An isoleucine on a loop, its oily side chain next to a negatively charged aspartate, marks this site on C-type lectin lectoxin-Phi1-like isoform X1 from Mizuhopecten yessoensis. All structures here are predicted, and every verdict on binding is computed from them rather than measured.

Target sequence: MARLHFTFLALKFVIFGLGWHHTEAIAKCRDGWIQYEQSCYLFVTSSETWVEHMQHCIDVDGHLATVNNAAENSFLEAEVQRRRVSFWIGGTDIDKNNTWVWIEDNTPLPMPPCGRSNNFCAWGEDEPNNLHRHQHCLELNIYVHWNDNECTLSRGAICEAKPKPHGHWITLG

Starting minibinder, 81 residues: MEPFDERERIVLRLDIVERLVSASRFENEEARSELLKALDLLREGLGEGDPFDDPEAAEELRKQATALLRAFFEAYRRFRR

The two are predicted to dock like this:
């Protein structure tokens, strides 16, 4: 009696202790999206403003991409080079000048110097420069990695979304 | 901060909120209507006068536009996922 009940509870704790809720994930990206690690990316090459692309990403159940580590950045910059197109991504300083955040979750976007200690960023040399105080949106630029630019300029965009879980899992979710 | 730049930031926030409301699939039209009313009030604050001649009024307008944007993003993330 007690041993069987304990074994059942221990199994539940082990499944929770493995990390992801419902780890039997057959989560996949939608058609047209490219998976990298635990994210799906849509590369939109139509030339629109930052706000227009933000709305488009939301319309497709995503958001303008966030870039949280060097490996993710390298993956995305490879597409910049392959497509020869600069892309809007989700960084902005609209709430406070020179204070950059990811618009999707309002988390801080690291400032230069990049690549030291725990300070991942990929700002181009001398960026952000906030030229003439009109550059409030972040792009992955074909020549200058992360670059602040005028939000009304037309660029492509990178939308990001999580894969959708369609599989079964061992525990109830 | 230059008064002109701060006006552009406020306009950008309001444009973002307007687009988020347009993209929203809110079933509750009362909530959508209240968001649009708040947006209209903030745009009137930018209206014919120059609120940036009064630093306290300008800061208050900035705070309200920021709060509206954050509140809508939080609600949108909750209802779109």
């Amino acid at each position: 009696m007690a041993r069987l009940h304990f074994t059942f509870l221990a199994l539940k704790f082990v499944i929770f202790g493995l990390g992801w809720h419902h780890t039997e994930a057959i989560a996949k990206c939608r058609d047209g999206w490219i998976q990298y690690e635990q994210s799906c990316y849509l590369f939109v090459t139509s030339s629109e403003t930052w706000v227009e692309h933000m709305q488009h990403c939301i319309d497709v159940d995503g958001h303008l991409a966030t870039v949280n580590n060097a490996a993710e950045n390298s993956f995305l910059e490879a597409e910049v080079q392959r497509r020869r197109v600069s892309f809007w991504i989700g960084g902005t300083d609209i709430d406070k000048n020179n204070t950059w955040v990811w618009i999707e979750d309002n988390t801080p976007l690291p400032m230069p110097p990049c690549g030291r200690s725990n300070n991942f960023c990929a700002w181009g040399e001398d960026e952000p420069n906030n030229l003439h105080r009109h550059q409030h949106c972040l792009e992955l630029n074909i020549y200058v990695h992360w670059n602040d630019n005028e939000c009304t300029l037309s660029r492509g965009a990178i939308c990001e979304a999580k894969p959708k879980p369609h599989g079964h899992w061992i525990t109830l979710g | 901060m230059e008064p002109f730049d701060e006006r552009e930031r406020i306009v950008l926030r309001l444009d973002i909120v307007e687009r988020l409301v347009s993209a929203s699939r809110f079933e509750n039209e009362e909530a959508r209507s209240e968001l649009l009313k708040a947006l209209d009030l903030l745009r009137e604050g930018l209206g014919e006068g120059d609120p940036f001649d009064d630093p306290e009024a300008a800061e208050e307008l900035r705070k309200q536009a920021t709060a509206l944007l954050r509140a809508f993003f939080e609600a949108y993330r909750r209802f779109r996922r």

The binder's first and third helices face that pair, the target's Ile94 and Asp95, and a target helix bearing Trp50, Val51, Met54 and Ile58. Each round alters the parent sequence, the best design so far, and is judged against it.

## Round 1: R13Y/L20V

Q: On the binder's first helix, Arg13 salt-bridges target Asp95 and hydrogen-bonds to that loop's backbone, while Leu20 rests against target Met54. What does R13Y/L20V do?

A: Predicted binding is weaker, so the parent sequence stays. The variant has no reliable placement. Losing the charge or shortening the hydrophobic side chain could each be responsible.

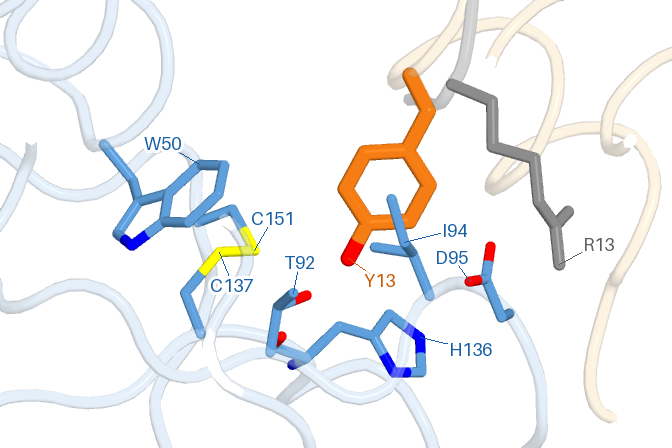
R13Y laid onto the earlier pose, with the old side chain gray, the new one orange and target residues, including Ile94 and Asp95, blue. Dashes in these pictures mark polar contacts in a single prediction; a bond that most other predictions lack is treated as absent in the text.

## Round 2: E8D/L12Y/Y76F

Q: Binder Glu8 hydrogen-bonds to target His134, Leu12 lies against Ile94 and Cys151, and Tyr76 bonds to the Ile58 backbone. How does E8D/L12Y/Y76F fare?

A: It is predicted to bind more weakly and is dropped. Its position is uncertain, but tyrosine may crowd the space at 12, and phenylalanine lacks Tyr76's hydrogen-bonding hydroxyl.

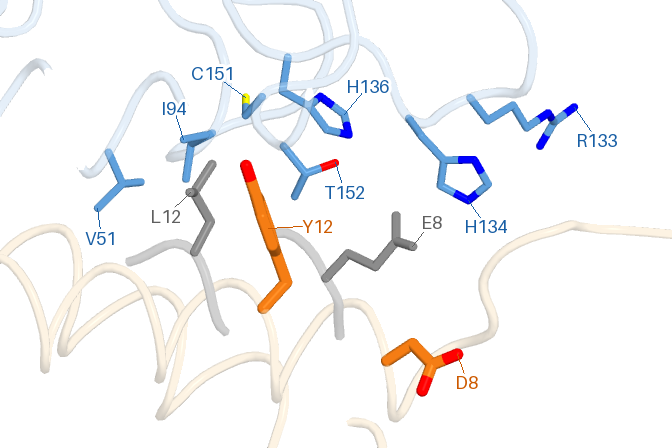
L12Y and E8D with target Ile94, His134 and Cys151.

## Round 3: A23R/F73L/Y76K

Q: Binder Ala23 and Tyr76 both touch target Ile58, and Phe73 meets Ile103. What follows from A23R/F73L/Y76K?

A: Predicted binding is stronger, and this becomes the parent sequence. Arg23 lies along target Gln55 and salt-bridges Asp59, Leu73 touches Met54 and Ile103, and Lys76 only grazes Ile58. Binder Arg19 trades Gln55 for a salt bridge to Glu52. Charge pairing with the acidic target helix plausibly helps, though no substitution can be credited alone.

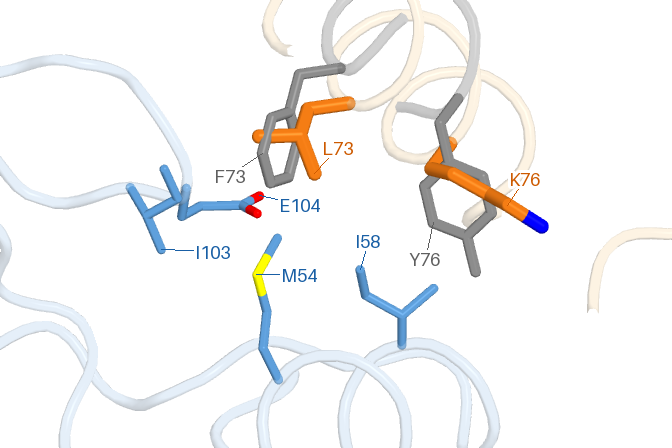
F73L and Y76K with target Met54, Ile58 and Ile103.

## Round 4: R80H

Q: Near the binder's end, Arg80 salt-bridges target Glu104, touches Asp61 and bonds to the Gly62 backbone. What is the effect of R80H?

A: The substitution is predicted to be severely damaging and is discarded. No dependable pose emerges. Histidine, shorter and mostly neutral, probably cannot reproduce arginine's hold on this acidic patch.

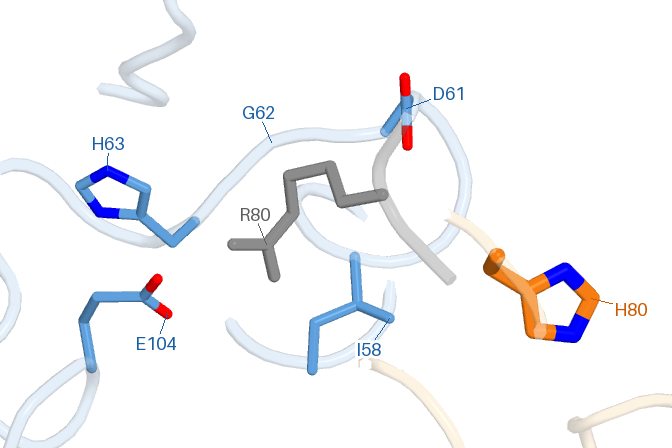
R80H laid onto the earlier pose, with target Asp61, Gly62 and Glu104.

## Round 5: R13A/R62K/L69E

Q: Binder Arg13 grips target Ile94 and Asp95, Arg62 brushes Asp95, and Leu69 lightly touches both of those and Ile103. What about R13A/R62K/L69E?

A: Predicted binding is much weaker, leaving the parent sequence in place. The new contacts cannot be trusted, but alanine offers the loop little surface, and glutamate may be repelled by Asp95.

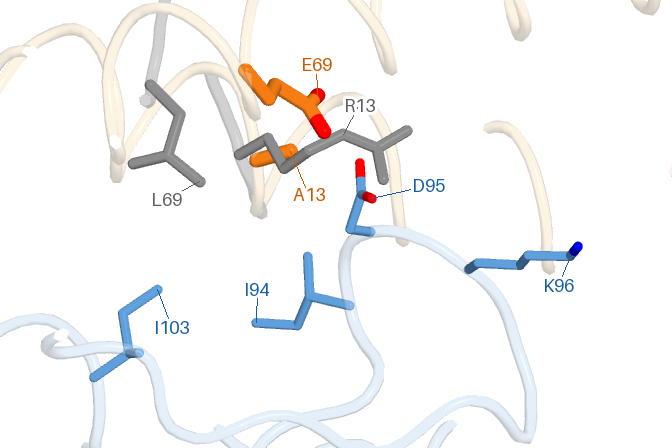
R13A and L69E with target Ile94, Asp95 and Ile103.

## Round 6: R19W/R77N/R80Q

Q: Binder Arg19 pairs with target Glu52, while Arg77 and Arg80 pair with Glu104. How does R19W/R77N/R80Q compare?

A: This variant is predicted to bind far more weakly and is set aside. It finds no clear pose. Stripping positive charge from an interface with acidic partners is a likely cause, and tryptophan's bulk may contribute.

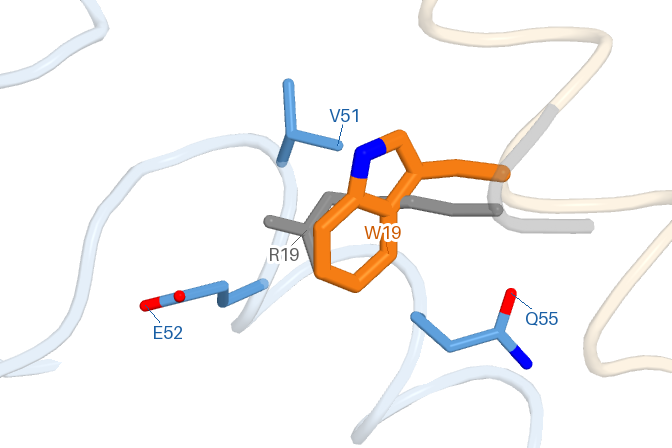
R19W with target Val51, Glu52 and Gln55.

## Round 7: I16L/R70Y/R77S

Q: Binder Ile16 sits against target Val51 and Met54. Arg70 bonds to Asp95, Asn106 and the Ile103 backbone, and Arg77 pairs with Glu104. What does I16L/R70Y/R77S bring?

A: The set is predicted to be highly damaging and is not kept. With the placement unresolved, lost salt bridges and an altered shape at 16 both remain possible explanations.

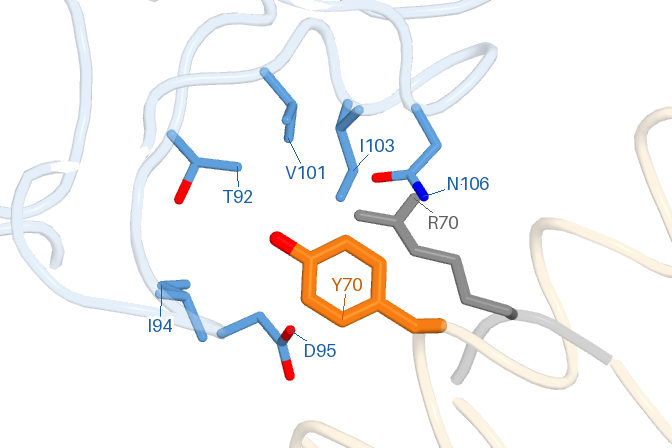
R70Y with target Asp95, Ile103 and Asn106.

## Round 8: F4T/L12V/R23Q

Q: Binder Phe4 touches target His134, Leu12 meets Ile94 and Cys151, and Arg23 pairs with Asp59. What happens with F4T/L12V/R23Q?

A: Much weaker predicted binding rules it out. There is no firm pose to inspect, but smaller side chains at 4 and 12 may cover less surface, and neutral glutamine cannot form a salt bridge.

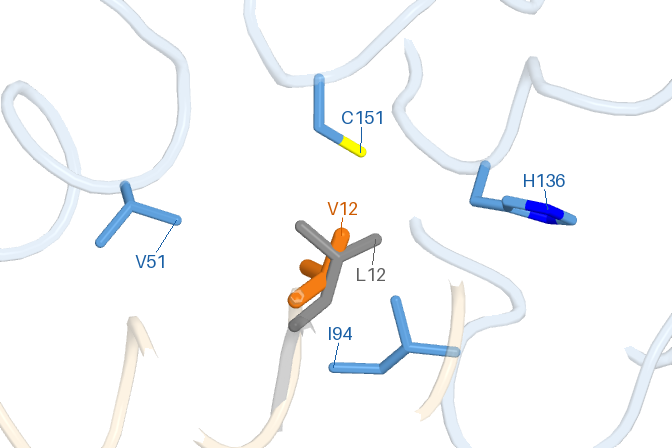
L12V with target Val51, Ile94 and Cys151.

## Round 9: I16A

Q: Binder Ile16 contacts target Val51 and Met54. What does I16A do on its own?

A: The design is predicted to bind far more weakly, so isoleucine stays. No convincing placement remains. Alanine's methyl group probably leaves a gap over this hydrophobic patch.

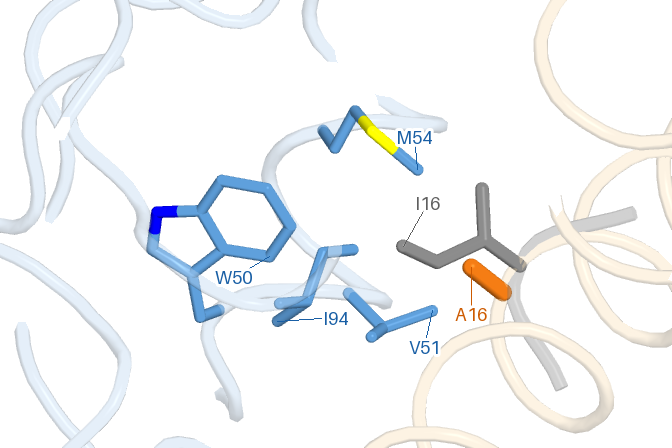
I16A with target Trp50, Val51, Met54 and Ile94.

## Round 10: P51V/L69H

Q: Pro51, in a binder loop, has no lasting target contact, and Leu69 skims target Ile94, Asp95 and Ile103. How does P51V/L69H turn out?

A: The pair is predicted to be advantageous and is carried forward. Binder Val51 makes no lasting contact either, and His69 only brushes Ile103 and Asn106, so their own contacts do not explain the gain. The pose shifts, however: binder Leu20 now meets Met54 and Thr66 hydrogen-bonds to Asp95, while Arg70 loses its salt bridge there.

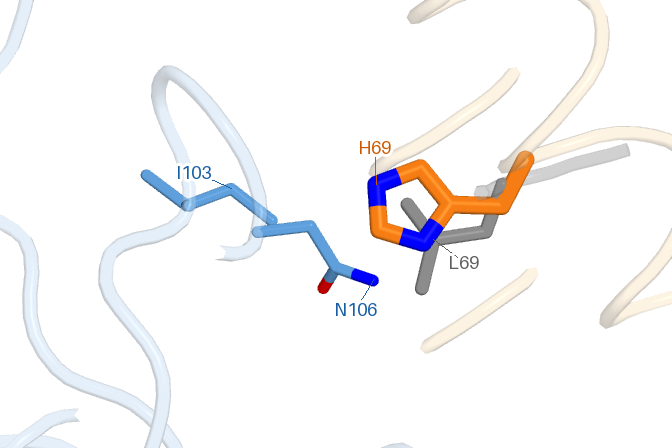
L69H with target Ile103 and Asn106, the old binder laid onto the new pose.

## Round 11: R13F

Q: Binder Arg13 now lies against target Ile94 and Asp95, salt-bridging the latter. What comes of R13F?

A: Predicted binding is much stronger, and Phe13 joins the parent sequence. Its ring covers the same residues, while binder Arg62 takes up a salt bridge to Asp95 and Leu12 reaches target Val51. The ring probably suits Ile94 while another residue supplies the charge. The similar tyrosine in round 1 came with L20V and before the pose shifted, which may explain the contrast.

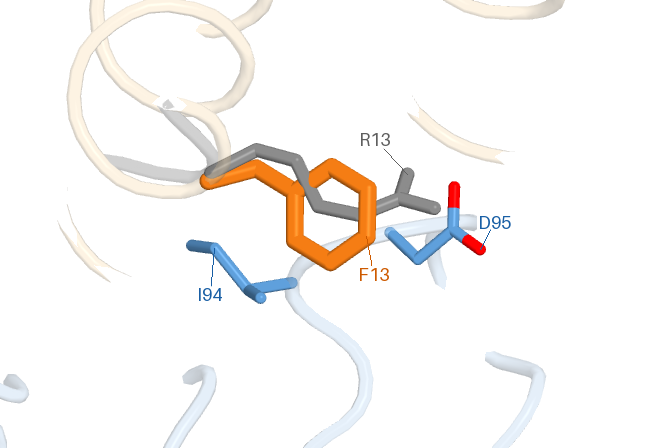
R13F with target Ile94 and Asp95.

## Round 12: L12Q/R23T

Q: Binder Leu12 nestles among target Val51, Ile94 and Cys151, and Arg23 touches Gln55 and pairs with Asp59. What does L12Q/R23T change?

A: It is predicted to bind much more weakly and is dropped. Gln12 keeps only Ile94 and Thr23 only Gln55, while binder Phe4 and Asp5 lose contacts with His134 and His136. Reduced hydrophobic packing and the missing salt bridge may both matter.

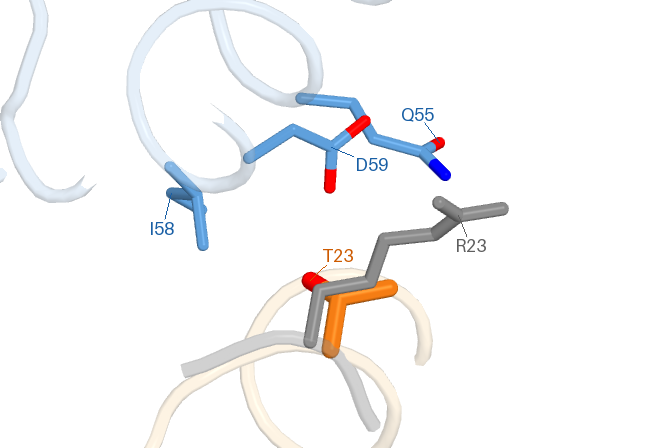
R23T with target Gln55, Ile58 and Asp59.

## Round 13: L12I/F13L/R19Y

Q: Binder Leu12 and Phe13 share target Ile94, while Arg19 spans Val51, Met54 and Gln55 and pairs with Glu52. Where does L12I/F13L/R19Y lead?

A: Predicted binding is far weaker, and the parent sequence stands. In a shifted pose, Ile12 and Leu13 touch only Ile94, and Tyr19 meets Gln55 and hydrogen-bonds to Asp59. Binder Ile16 and Leu20 both lose Ile103, and Leu20 also loses Met54, suggesting a loosened hydrophobic centre.

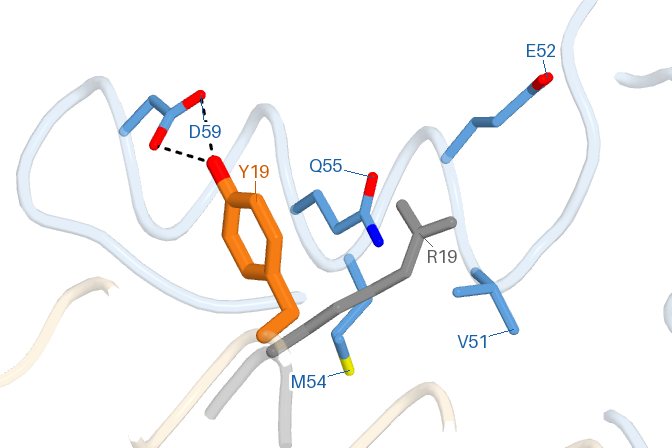
R19Y with target Glu52, Gln55 and Asp59.

## Round 14: E8Q/R23N

Q: Binder Glu8 hydrogen-bonds to target His134, and Arg23 salt-bridges Asp59. What if E8Q/R23N makes both neutral?

A: The change is predicted to be very damaging and is rejected. Gln8 scarcely reaches His134, Asn23 retains only Gln55, and binder Phe4 and Asp5 again lose histidine contacts. The lost bridge to Asp59 is a plausible contributor.

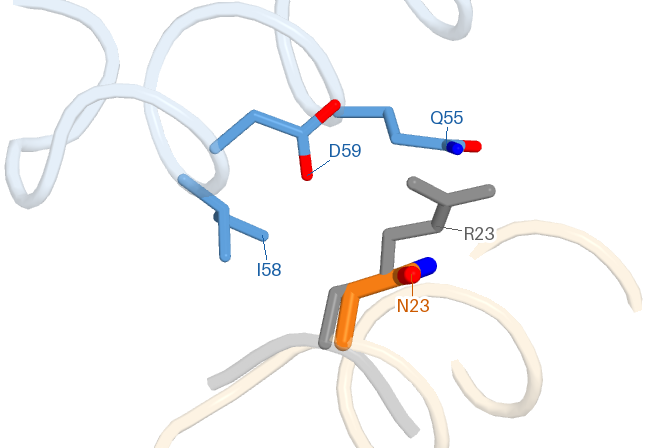
R23N with target Gln55, Ile58 and Asp59.

## Round 15: F4E/D5G/L73F

Q: Binder Phe4 and Asp5 touch target His134, Asp5 also bonds to His136, and Leu73 now rests on Asp105 and Asn106. How does F4E/D5G/L73F fare?

A: It is predicted to be tolerated, with binding about unchanged, and is not adopted. Glu4 and Gly5 largely let go of the target, while Phe73 adds Glu104. Losses elsewhere include binder Arg62's bridge to Asp95. Either the lost contacts matter little or the larger ring compensates.

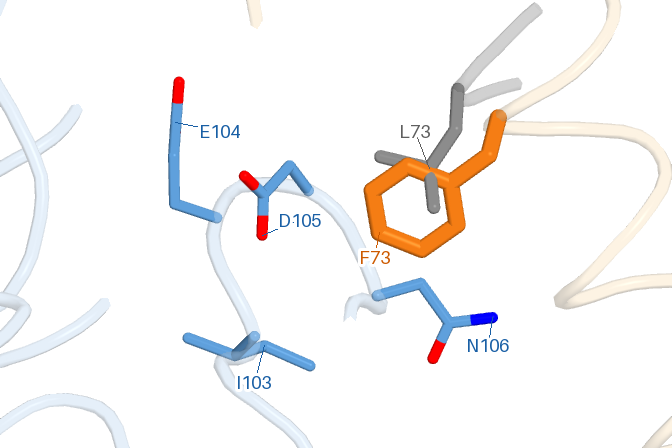
L73F with target Glu104, Asp105 and Asn106.

## Round 16: R23T/L73T

Q: With binder Arg23 paired to target Asp59 and Leu73 against Asp105 and Asn106, what does R23T/L73T do?

A: Predicted binding is much weaker, so neither is kept. Thr23 hydrogen-bonds to Gln55 but loses Asp59, and Thr73 touches only Asp105. Binder Arg80 regains Glu104, but the new bonds apparently cannot offset the lost charge and reach.

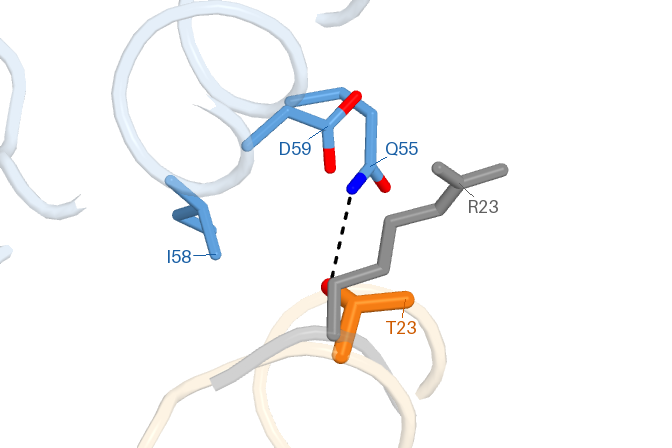
R23T with target Gln55, Ile58 and Asp59.

## Round 17: R19V/T66S

Q: Binder Arg19 lies across target Val51 and Met54 and bonds to Glu52 and Gln55, while Thr66 touches and hydrogen-bonds to Asp95. What results from R19V/T66S?

A: The variant is predicted to bind more tightly and becomes the parent sequence. Val19 sits against Met54 and Gln55, and Ser66 keeps the hydrogen bond. The Glu52 bridge thus seems dispensable. Compact valine may fit better than the aromatic rings tried at 19, though its effect cannot be separated from serine's.

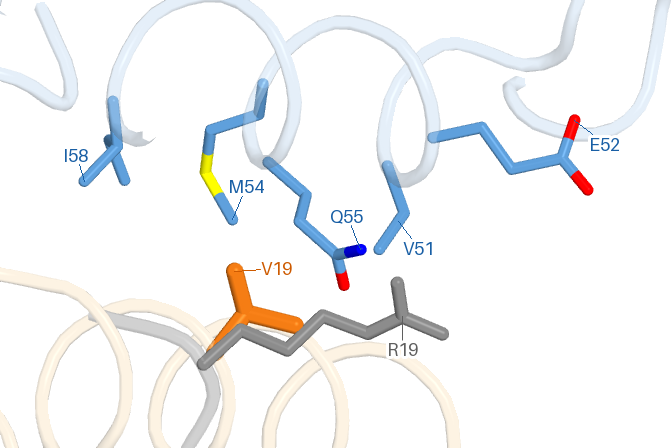
R19V with target Glu52, Met54 and Gln55.

## What this target wants

The best design carries R13F/R19V/A23R/P51V/T66S/L69H/F73L/Y76K. It is predicted to bind far more tightly than the start, through a confidently modelled interface.

Final sequence: MEPFDERERIVLFLDIVEVLVSRSRFENEEARSELLKALDLLREGLGEGDVFDDPEAAEELRKQASALHRAFLEAKRRFRR

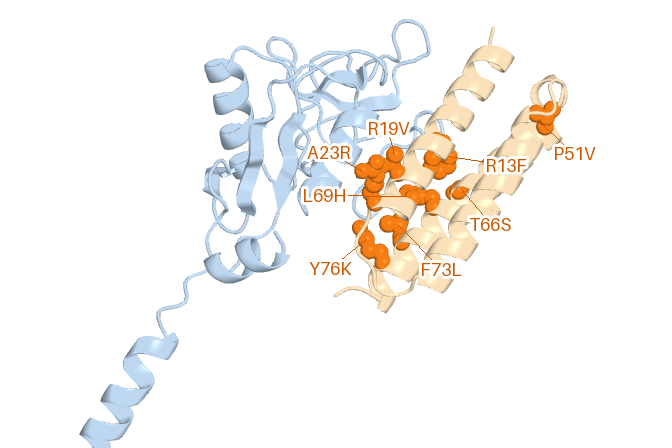
The final complex, target pale blue and binder pale orange, with side chains that differ from the start as orange spheres.

The predictions favor a hydrophobic stripe on the binder's first helix, where Leu12, Phe13, Ile16, Val19 and Leu20 cover the target surface around Met54, Ile94 and Ile103. Single substitutions give the clearest support to phenylalanine over arginine at 13 and isoleucine over alanine at 16.

Around that stripe, they favor positive or polar partners for the target's acids: Arg23 for Asp59, Arg62 and Ser66 for Asp95, and Lys76 for Glu104. Binder His69 and Leu73 add packing at target Asn106, while positions 4 and 5 appear more forgiving.

They argue against shrinking Ile16, and against replacing Leu12 or Arg23, which weakens predicted binding every time, though always alongside other substitutions. Aromatic rings at 19 and an acid at 69 are suspect on similarly shared evidence. Histidine at 80 is strongly disfavored in the earlier pose, although Arg80 is not among the final contacts.